Q: The target is a DUF4154 domain-containing protein from Oceanicoccus.

Target sequence: MHKPSPLISRYLCLLVLMTAPALANEDIVSREYKIKAAYLYNLIKFVNWPESEALSQSTTNICVFGDNPFDGHLNKLSSRKAKGRDIQITYLQPQQDNAACHILFIPRSASAEIAKHDKTKPQLLTVGEDKQFLEEGGLISLVVANNNVQLQINLTKAKELGFEISGNLLEIAKVVK

Starting minibinder: QEIDFFDFIALLDQANSSNARRLYRRFARYLLSLANNGDAAAAADGDGDGDDNGGEEIIRLAKQLRFIFDFFYDDD

Here is the predicted structure of the unmutated complex.
């Protein structure tokens, strides 16, 4: 049996690459944020927050800082419960207070403004989208790598702030520190 | 050879719930077979096969897939 020549295989690969890159990009971005929305739901399930008077005990508040990259995927969470609590999604403008938020999601587009915020608040689980977010004091980052979304966590800092992280979450996470 | 998670999610997005469940089960079995192509007893022992990270990565991927599927594709 004869293998196809490398030139023929090379031309087939080039053909595939030229036919649909733009449409695939739109679908990939939508799937990226579908996966990220599922991660935010799992954070609610598998993270225990330290006690705080600012946090509701009946509703878990997920806040998105600035632009909303999730489209409709995140809103699906508001029809669900986690640990017996309702879930509320709040889209914050930069000047709005985040003291009632359990999770603050900071999209890539808001990175420059995040330097103005204290990421060390003890009750606030901060979630970014790149590795630099963790280096700057963030707790969790949802990083696109190898055609997937990898959950990275600064576990040492999360524990210092009083968060308890379930083993179920740690099984799929990459612990940075 | 590389597992493309975004491509698999695309297949799930285009399937109805019955087909999505079927695709998930086939892919999960495929992932399990990849994880078991080495010595499963040594991997289960957690022992000195520390160089064989392929099985652990595949198992982590399967657990991640379970989180995504249960929330978005395993409907009602």
């Amino acid at each position: 049996m004869h293998k196809p020549s490398p030139l023929i295989s090379r031309y087939l690969c080039l053909l595939v690459l030229m036919t649909a890159p733009a449409l695939a990009n739109e679908d990939i971005v939508s799937r990226e944020y579908k996966i990220k929305a599922a991660y935010l739901y799992n954070l609610i399930k598998f993270v225990n927050w330290p006690e705080s008077e600012a946090l509701s005990q009946s509703t878990t508040n997920i806040c998105v800082f600035g632009d909303n990259p999730f489209d409709g995927h995140l809103n699906k969470l508001s029809s669900r419960k986690a640990k017996g609590r309702d879930i509320q999604i709040t889209y914050l403008q930069p000047q709005q207070d985040n003291a009632a938020c359990h999770i603050l999601f900071i999209p890539r587009s808001a990175s420059a403004e995040i330097a103005k915020h204290d990421k060390t608040k003890p009750q606030l689980l901060t979630v970014g989208e790149d590795k630099q977010f963790l280096e700057e004091g963030g707790l969790i980052s949802l990083v696109v790598a190898n055609n997937n979304v990898q959950l990275q966590i600064n576990l040492t800092k999360a524990k210092e702030l009083g968060f308890e992280i379930s083993g179920n979450l740690l099984e799929i996470a990459k612990v940075v520190k | 050879q590389e597992i493309d998670f975004f491509d698999f999610i695309a297949l799930l997005d285009q399937a109805n719930s019955s087909n999505a469940r079927r695709l998930y089960r086939r892919f999960a079995r495929y992932l399990l077979s990849l994880a078991n192509n080495g010595d499963a007893a040594a991997a289960a022992d957690g022992d000195g096969d520390g160089d064989d990270n392929g099985g652990e990565e595949i198992i982590r991927l399967a657990k991640q897939l379970r989180f995504i599927f249960d929330f978005f594709y395993d409907d009602d």

A: All structures and effects here are computed predictions, with no experimental confirmation.

Q: Is the binder mutation A10G tolerated without loss of affinity?

A: Yes, predicted affinity is about unchanged. In helix 1, A10 rests against target R31, which glycine hardly reaches. Binder F6 picks up packing there, perhaps compensating. The starting design remains the template.

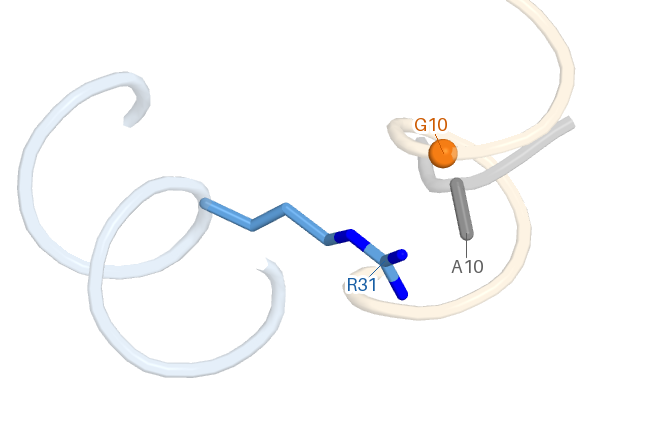
A10G beside target R31, with old side chains gray, new ones orange and target residues blue. Each close-up shows one of several predicted models, with close polar atoms joined by dashes; the text follows the consensus of the predictions, so the two can differ.

Q: What consequence does D4N+R60L+I68M have for binding?

A: Predicted binding becomes weaker. In the template, loop residue D4 hydrogen-bonds to target N147, while R60 and I68 in helix 3 touch target I172 and I35, respectively. The variant has no reliable pose, so the cause is unclear.

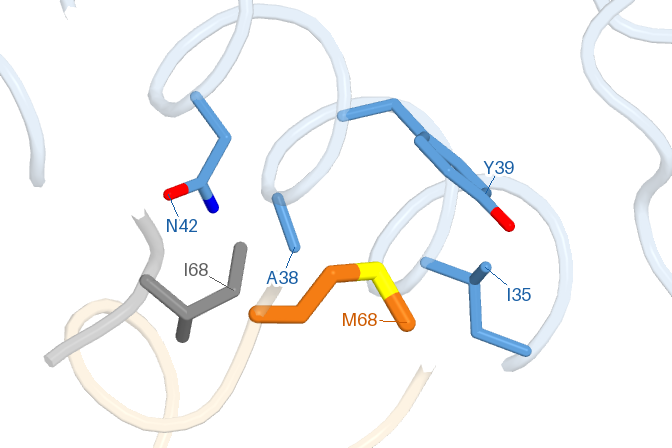
I68M with target I35, A38, Y39 and N42.

Q: Characterise the effect of R60Q+F72I.

A: Unfavourable: modelled binding suffers, and the pose is uncertain. Binder F72 in helix 3 lies against target K34, A38 and K76. Isoleucine may cover that patch poorly, but R60Q could equally be responsible.

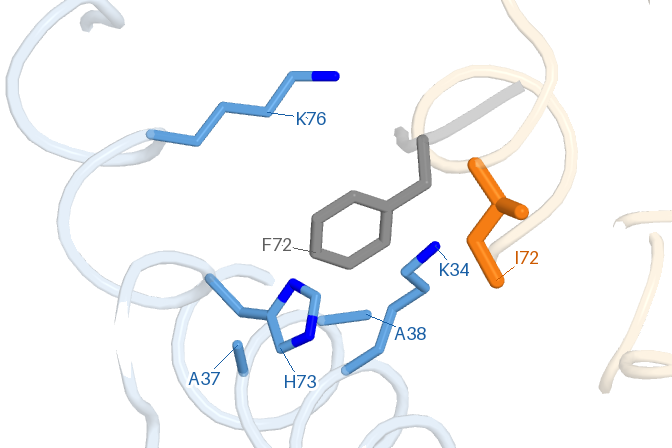
F72I overlaid on the template pose, near target K34, A38 and K76.

Q: Would E2Q+F6A strengthen the binder's grip?

A: No, the predicted grip weakens, with no dependable pose. Binder E2 only grazes the target, whereas F6 in helix 1 nestles among target residues including I28, I35, V144 and V149. Removing its ring probably empties a hydrophobic patch.

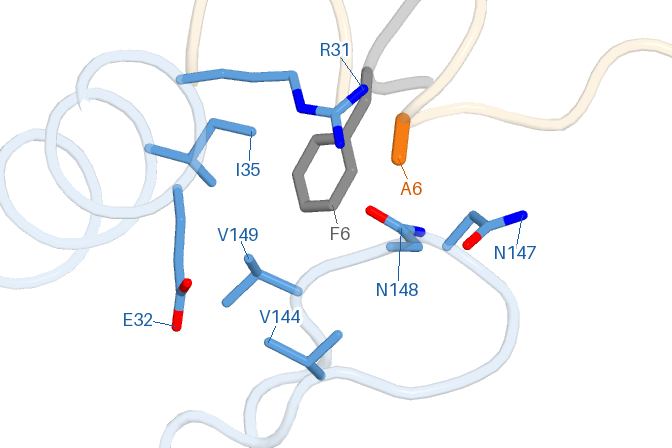
F6A with target I35, V144 and V149.

Q: Estimate whether F5W+R60S+F67M improves, impairs or maintains binding.

A: It likely impairs binding, and the prediction cannot place the binder confidently. Template F5 touches target I35 and N148, F67 touches target N42, F46 and I172, and R60 shares that last contact. No mutation can be blamed individually.

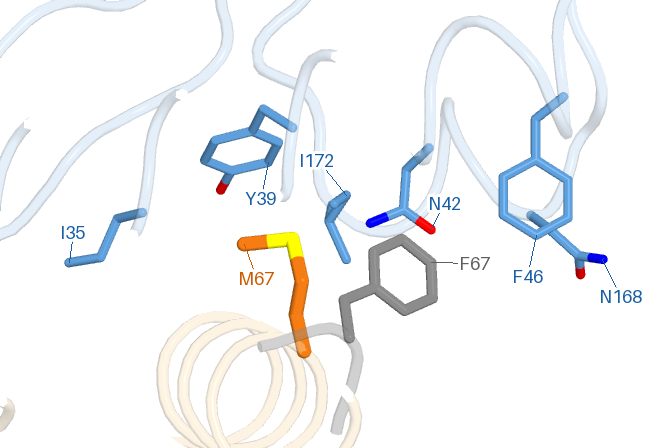
F67M overlaid on the template pose, near target N42, F46 and I172.

Q: What happens to binding in the I3L+F6W+F72N variant?

A: It is predicted to go down, leaving the pose unresolved. Binder I3 is a peripheral loop residue. Tryptophan may crowd the site of binder F6, or polar asparagine may fail to replace the packing of F72.

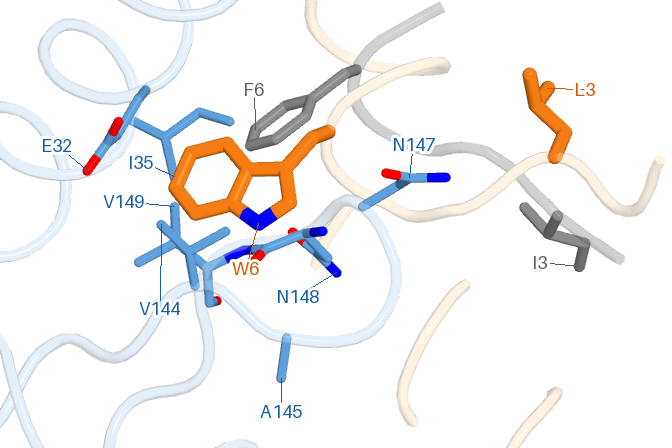
F6W and I3L overlaid on the template pose, near target I35, V144 and N147.

Q: Is F67M alone tolerated without loss of affinity?

A: Yes, and predicted affinity even improves. This helix 3 position keeps target N42 and trades F46 and I172 for A38 and Y39, suggesting that a flexible chain fits the target helix better than a ring. Binder D75 also gains a salt bridge to target K76. The earlier loss with F67M therefore seems to involve its companions. This variant becomes the template.

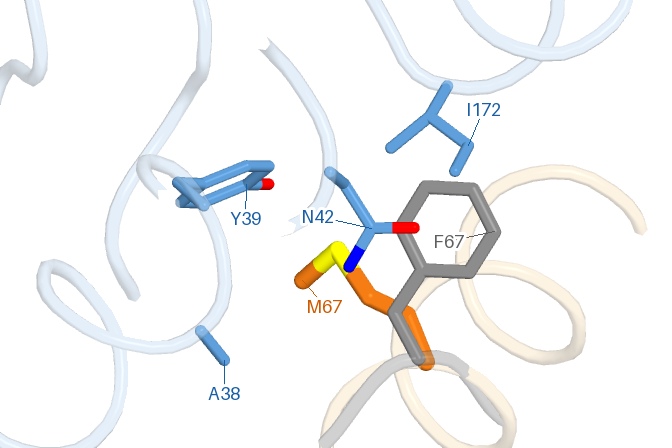
F67M in superimposed binders, with target A38, Y39, N42 and I172.

Q: What consequence does R26M+I68L have?

A: Computed binding weakens, and no trustworthy pose emerges. Binder R26 in helix 2 has no stable target contact, while I68 meets target I35. Leucine's different branching may fit poorly, or R26 may matter to the binder's fold.

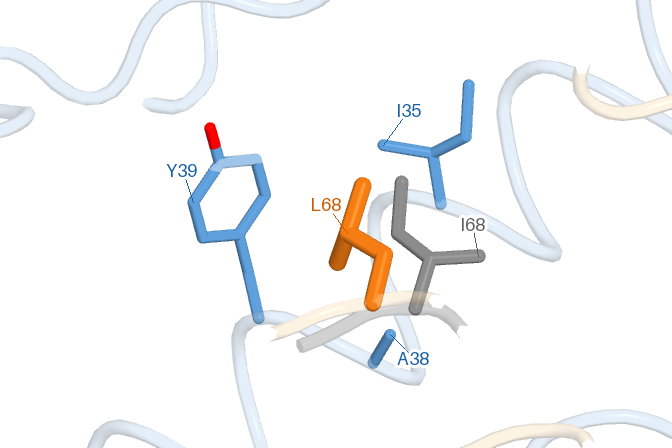
I68L with target I35, A38 and Y39.

Q: Characterise the effect of F6A+F71Y.

A: Strongly unfavourable: predicted binding falls sharply, without a reliable pose. Binder F71 in helix 3 sits among target residues including Y41, L77 and R80. Both variants containing F6A fare badly, which casts suspicion on it, but the tyrosine's own effect is unknown.

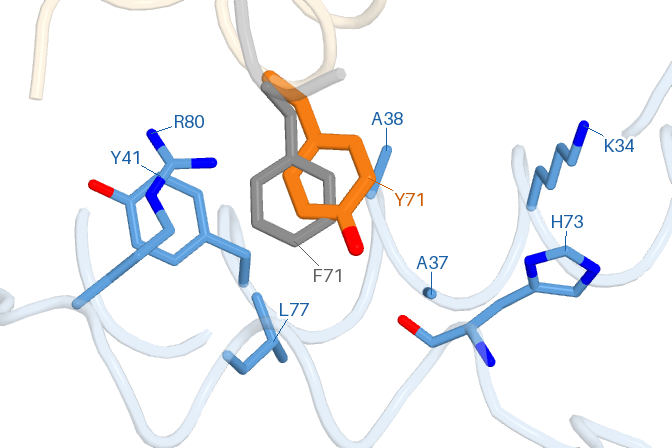
F71Y with target Y41, H73, L77 and R80.

Q: Would L11A+L61Q strengthen the grip?

A: Yes, modelled binding strengthens. Binder L11 in helix 1 has no lasting target contact, L61 in helix 3 only brushes target N148, and neither replacement holds a contact. The pose shifts, with binder D4 regaining its hydrogen bond to target N147, and F6 moving from target V144 and V149 toward I28 and R31. The benefit seems indirect, and both mutations join the template.

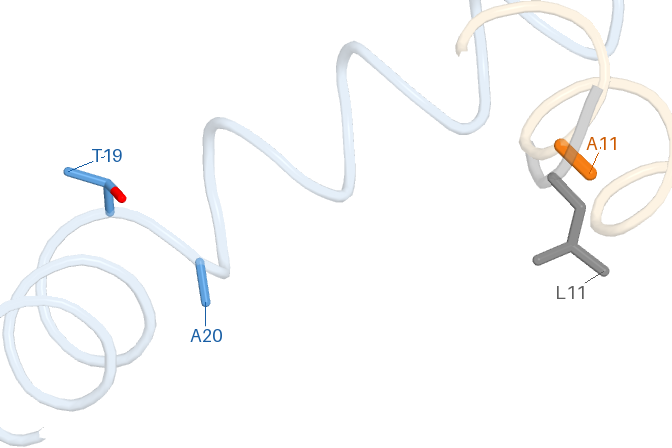
L11A with target T19 and A20.

Q: Estimate whether I9V+A10G improves, impairs or maintains binding.

A: It is expected to improve binding. In helix 1, valine keeps isoleucine's contacts with target R31, K34 and I35, while glycine largely releases R31. Binder D13 gains packing against target K34, so smaller side chains may let the helix settle closer. A10G was neutral alone, though on an earlier template. Both are carried forward.

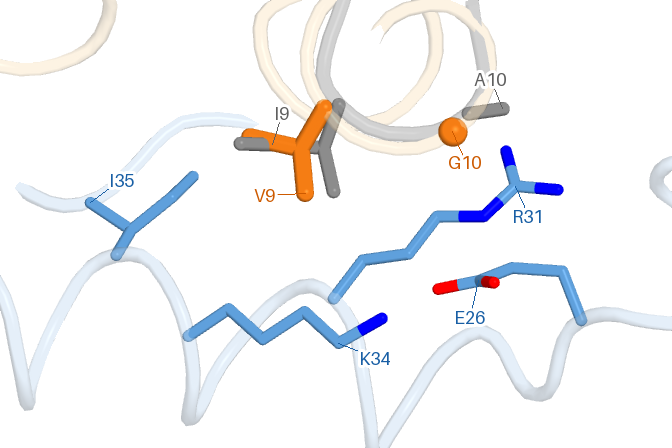
I9V+A10G in superimposed binders, with target R31, K34 and I35.

Q: What happens to binding with R26N+R60E?

A: It drops steeply in the prediction. Binder position 26 still lacks a steady contact. E60 touches target I172 but loses arginine's hydrogen bond to the target A173 backbone, and binder Q64 and F71 lose some packing. Glutamate cannot donate that bond and may be repelled by target E171, although R26N could contribute.

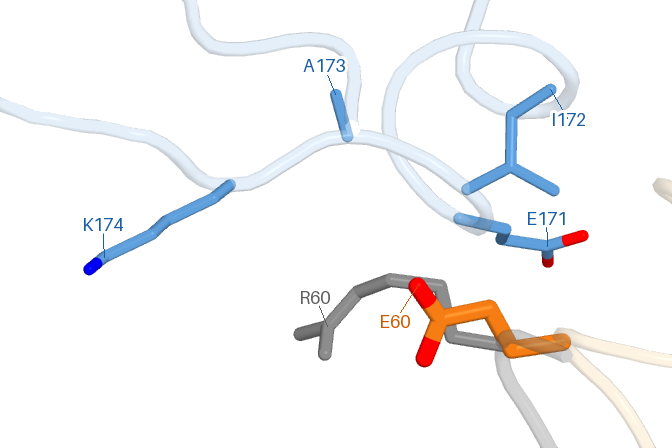
R60E with target E171, I172, A173 and K174.

Q: Is F5N+Y30E tolerated without loss of affinity?

A: No, much predicted affinity is lost, and the pose becomes uncertain. Binder F5 leans on target N148 and forms a backbone hydrogen bond with N147. Its ring may steady that pairing. Binder Y30 in helix 2 holds no target contact, but a charge there could disturb the fold.

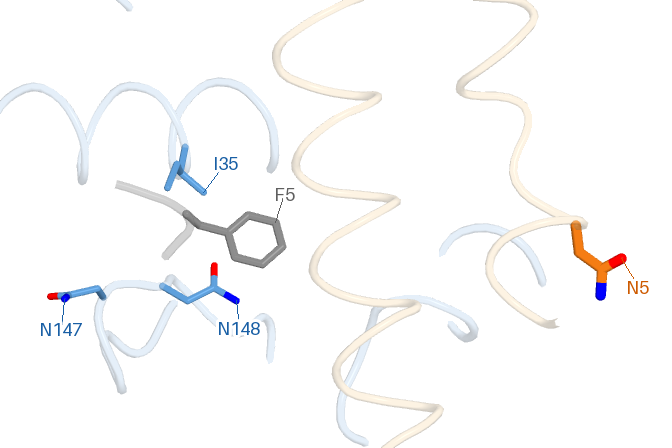
F5N overlaid on the template pose, near target I35, N147 and N148.

Q: What consequence does D74R have?

A: Essentially none for predicted binding. Binder loop residue D74 skims target Y41 and R80. Arginine packs against R80 but brings like charges together, so the effects may cancel. The template keeps D74.

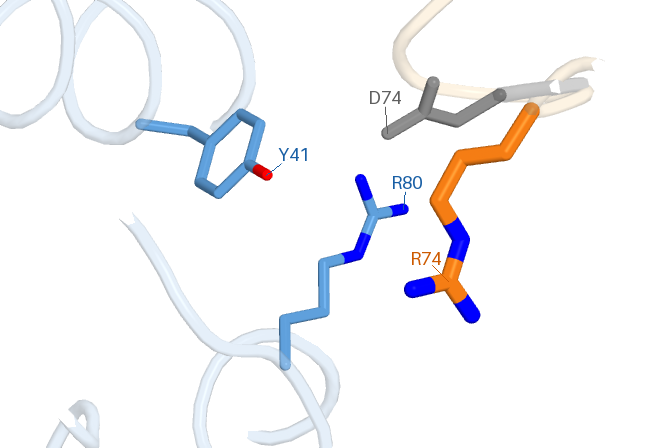
D74R with target Y41 and R80.

Q: Characterise the effect of R26W+I68Y.

A: Very unfavourable: computed binding suffers heavily. Binder W26 makes no steady contact. Y68 retains target I35 and adds K34, which binder V9 loses. The bulky ring may compete with helix 1, but the contacts do not explain so large a drop.

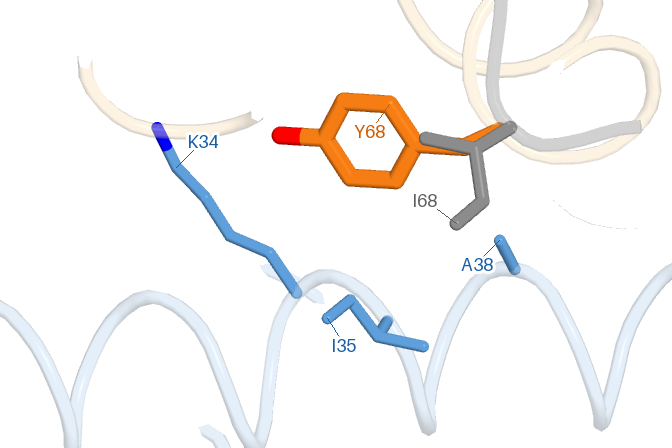
I68Y with target K34, I35 and A38.

Q: Would F6Y+E57I strengthen the grip?

A: No, predicted binding stays roughly where it was. Tyrosine reproduces the contacts of binder F6, suggesting room for a hydroxyl. In helix 3, E57I gives up a glancing contact with target Q150, and binder R60 loses its bond to target A173. The template is unchanged.

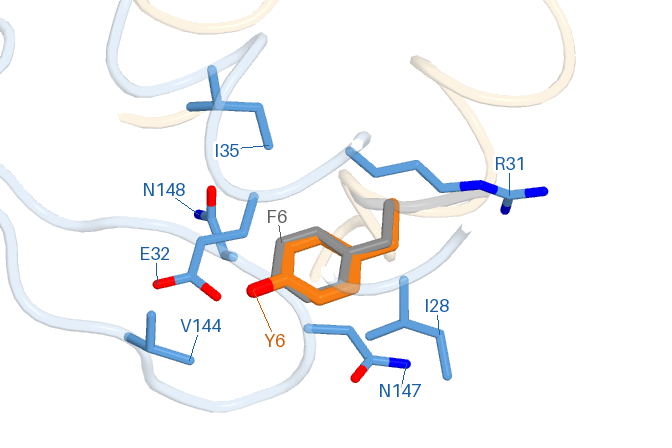
F6Y with target I28, R31, I35 and N147.

Q: Estimate whether D13T+F71Y+F72Y improves, impairs or maintains binding.

A: It improves predicted binding, with a shifted pose. In helix 1, T13 replaces a salt bridge to target K34 with a hydrogen bond. Binder Y71 adds hydrogen bonds to the target backbone at H73 and L77, and Y72 adds one at K34. The hydroxyls plausibly anchor rings that already pack well, though no mutation is isolated, and binder E57 also gains a salt bridge to target K174. All three are kept.

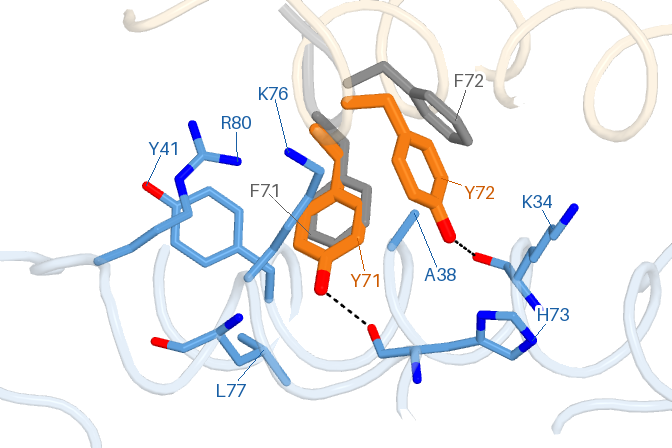
F71Y and F72Y with target K34, H73, K76 and L77.

Q: Which design is best overall?

A: That last variant, predicted to bind far better than the start. It carries I9V+A10G+L11A+D13T+L61Q+F67M+F71Y+F72Y.

Final sequence: QEIDFFDFVGALTQANSSNARRLYRRFARYLLSLANNGDAAAAADGDGDGDDNGGEEIIRQAKQLRMIFDYYYDDD

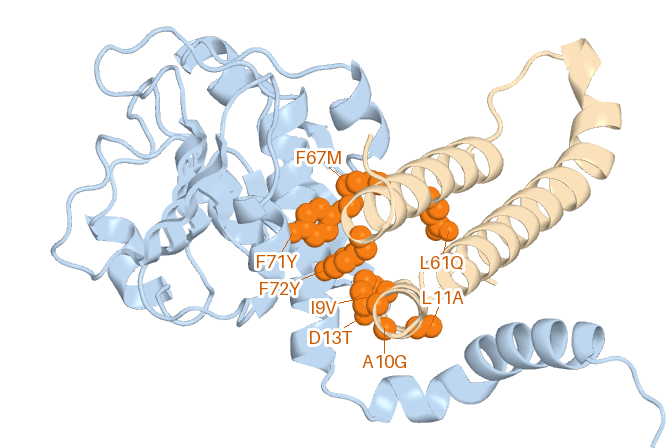
The final complex, with the target pale blue, the binder pale orange and mutated side chains as orange spheres.

Q: What does this target want from a binder?

A: The predictions favour hydrophobic packing from helices 1 and 3, edged with hydrogen bonds. In helix 1, that means F5 and a phenylalanine or tyrosine at 6 beside target N147 and N148, small residues at 9 and 10, and a polar partner for target K34 at 13.

In helix 3, they favour R60 by target I172, flexible M67 against target A38, Y39 and N42, I68 on target I35, and tyrosines at 71 and 72 that reach the target backbone. Binder K63 pairs with target E171, and Q64 hydrogen-bonds to target Y39 and N148, though neither is varied.

They disfavour removing the rings at binder positions 5, 6 and 72, putting tryptophan at 5 or 6, and replacing R26, R60 or I68. Those warnings all come from combined mutations, so each remains an inference.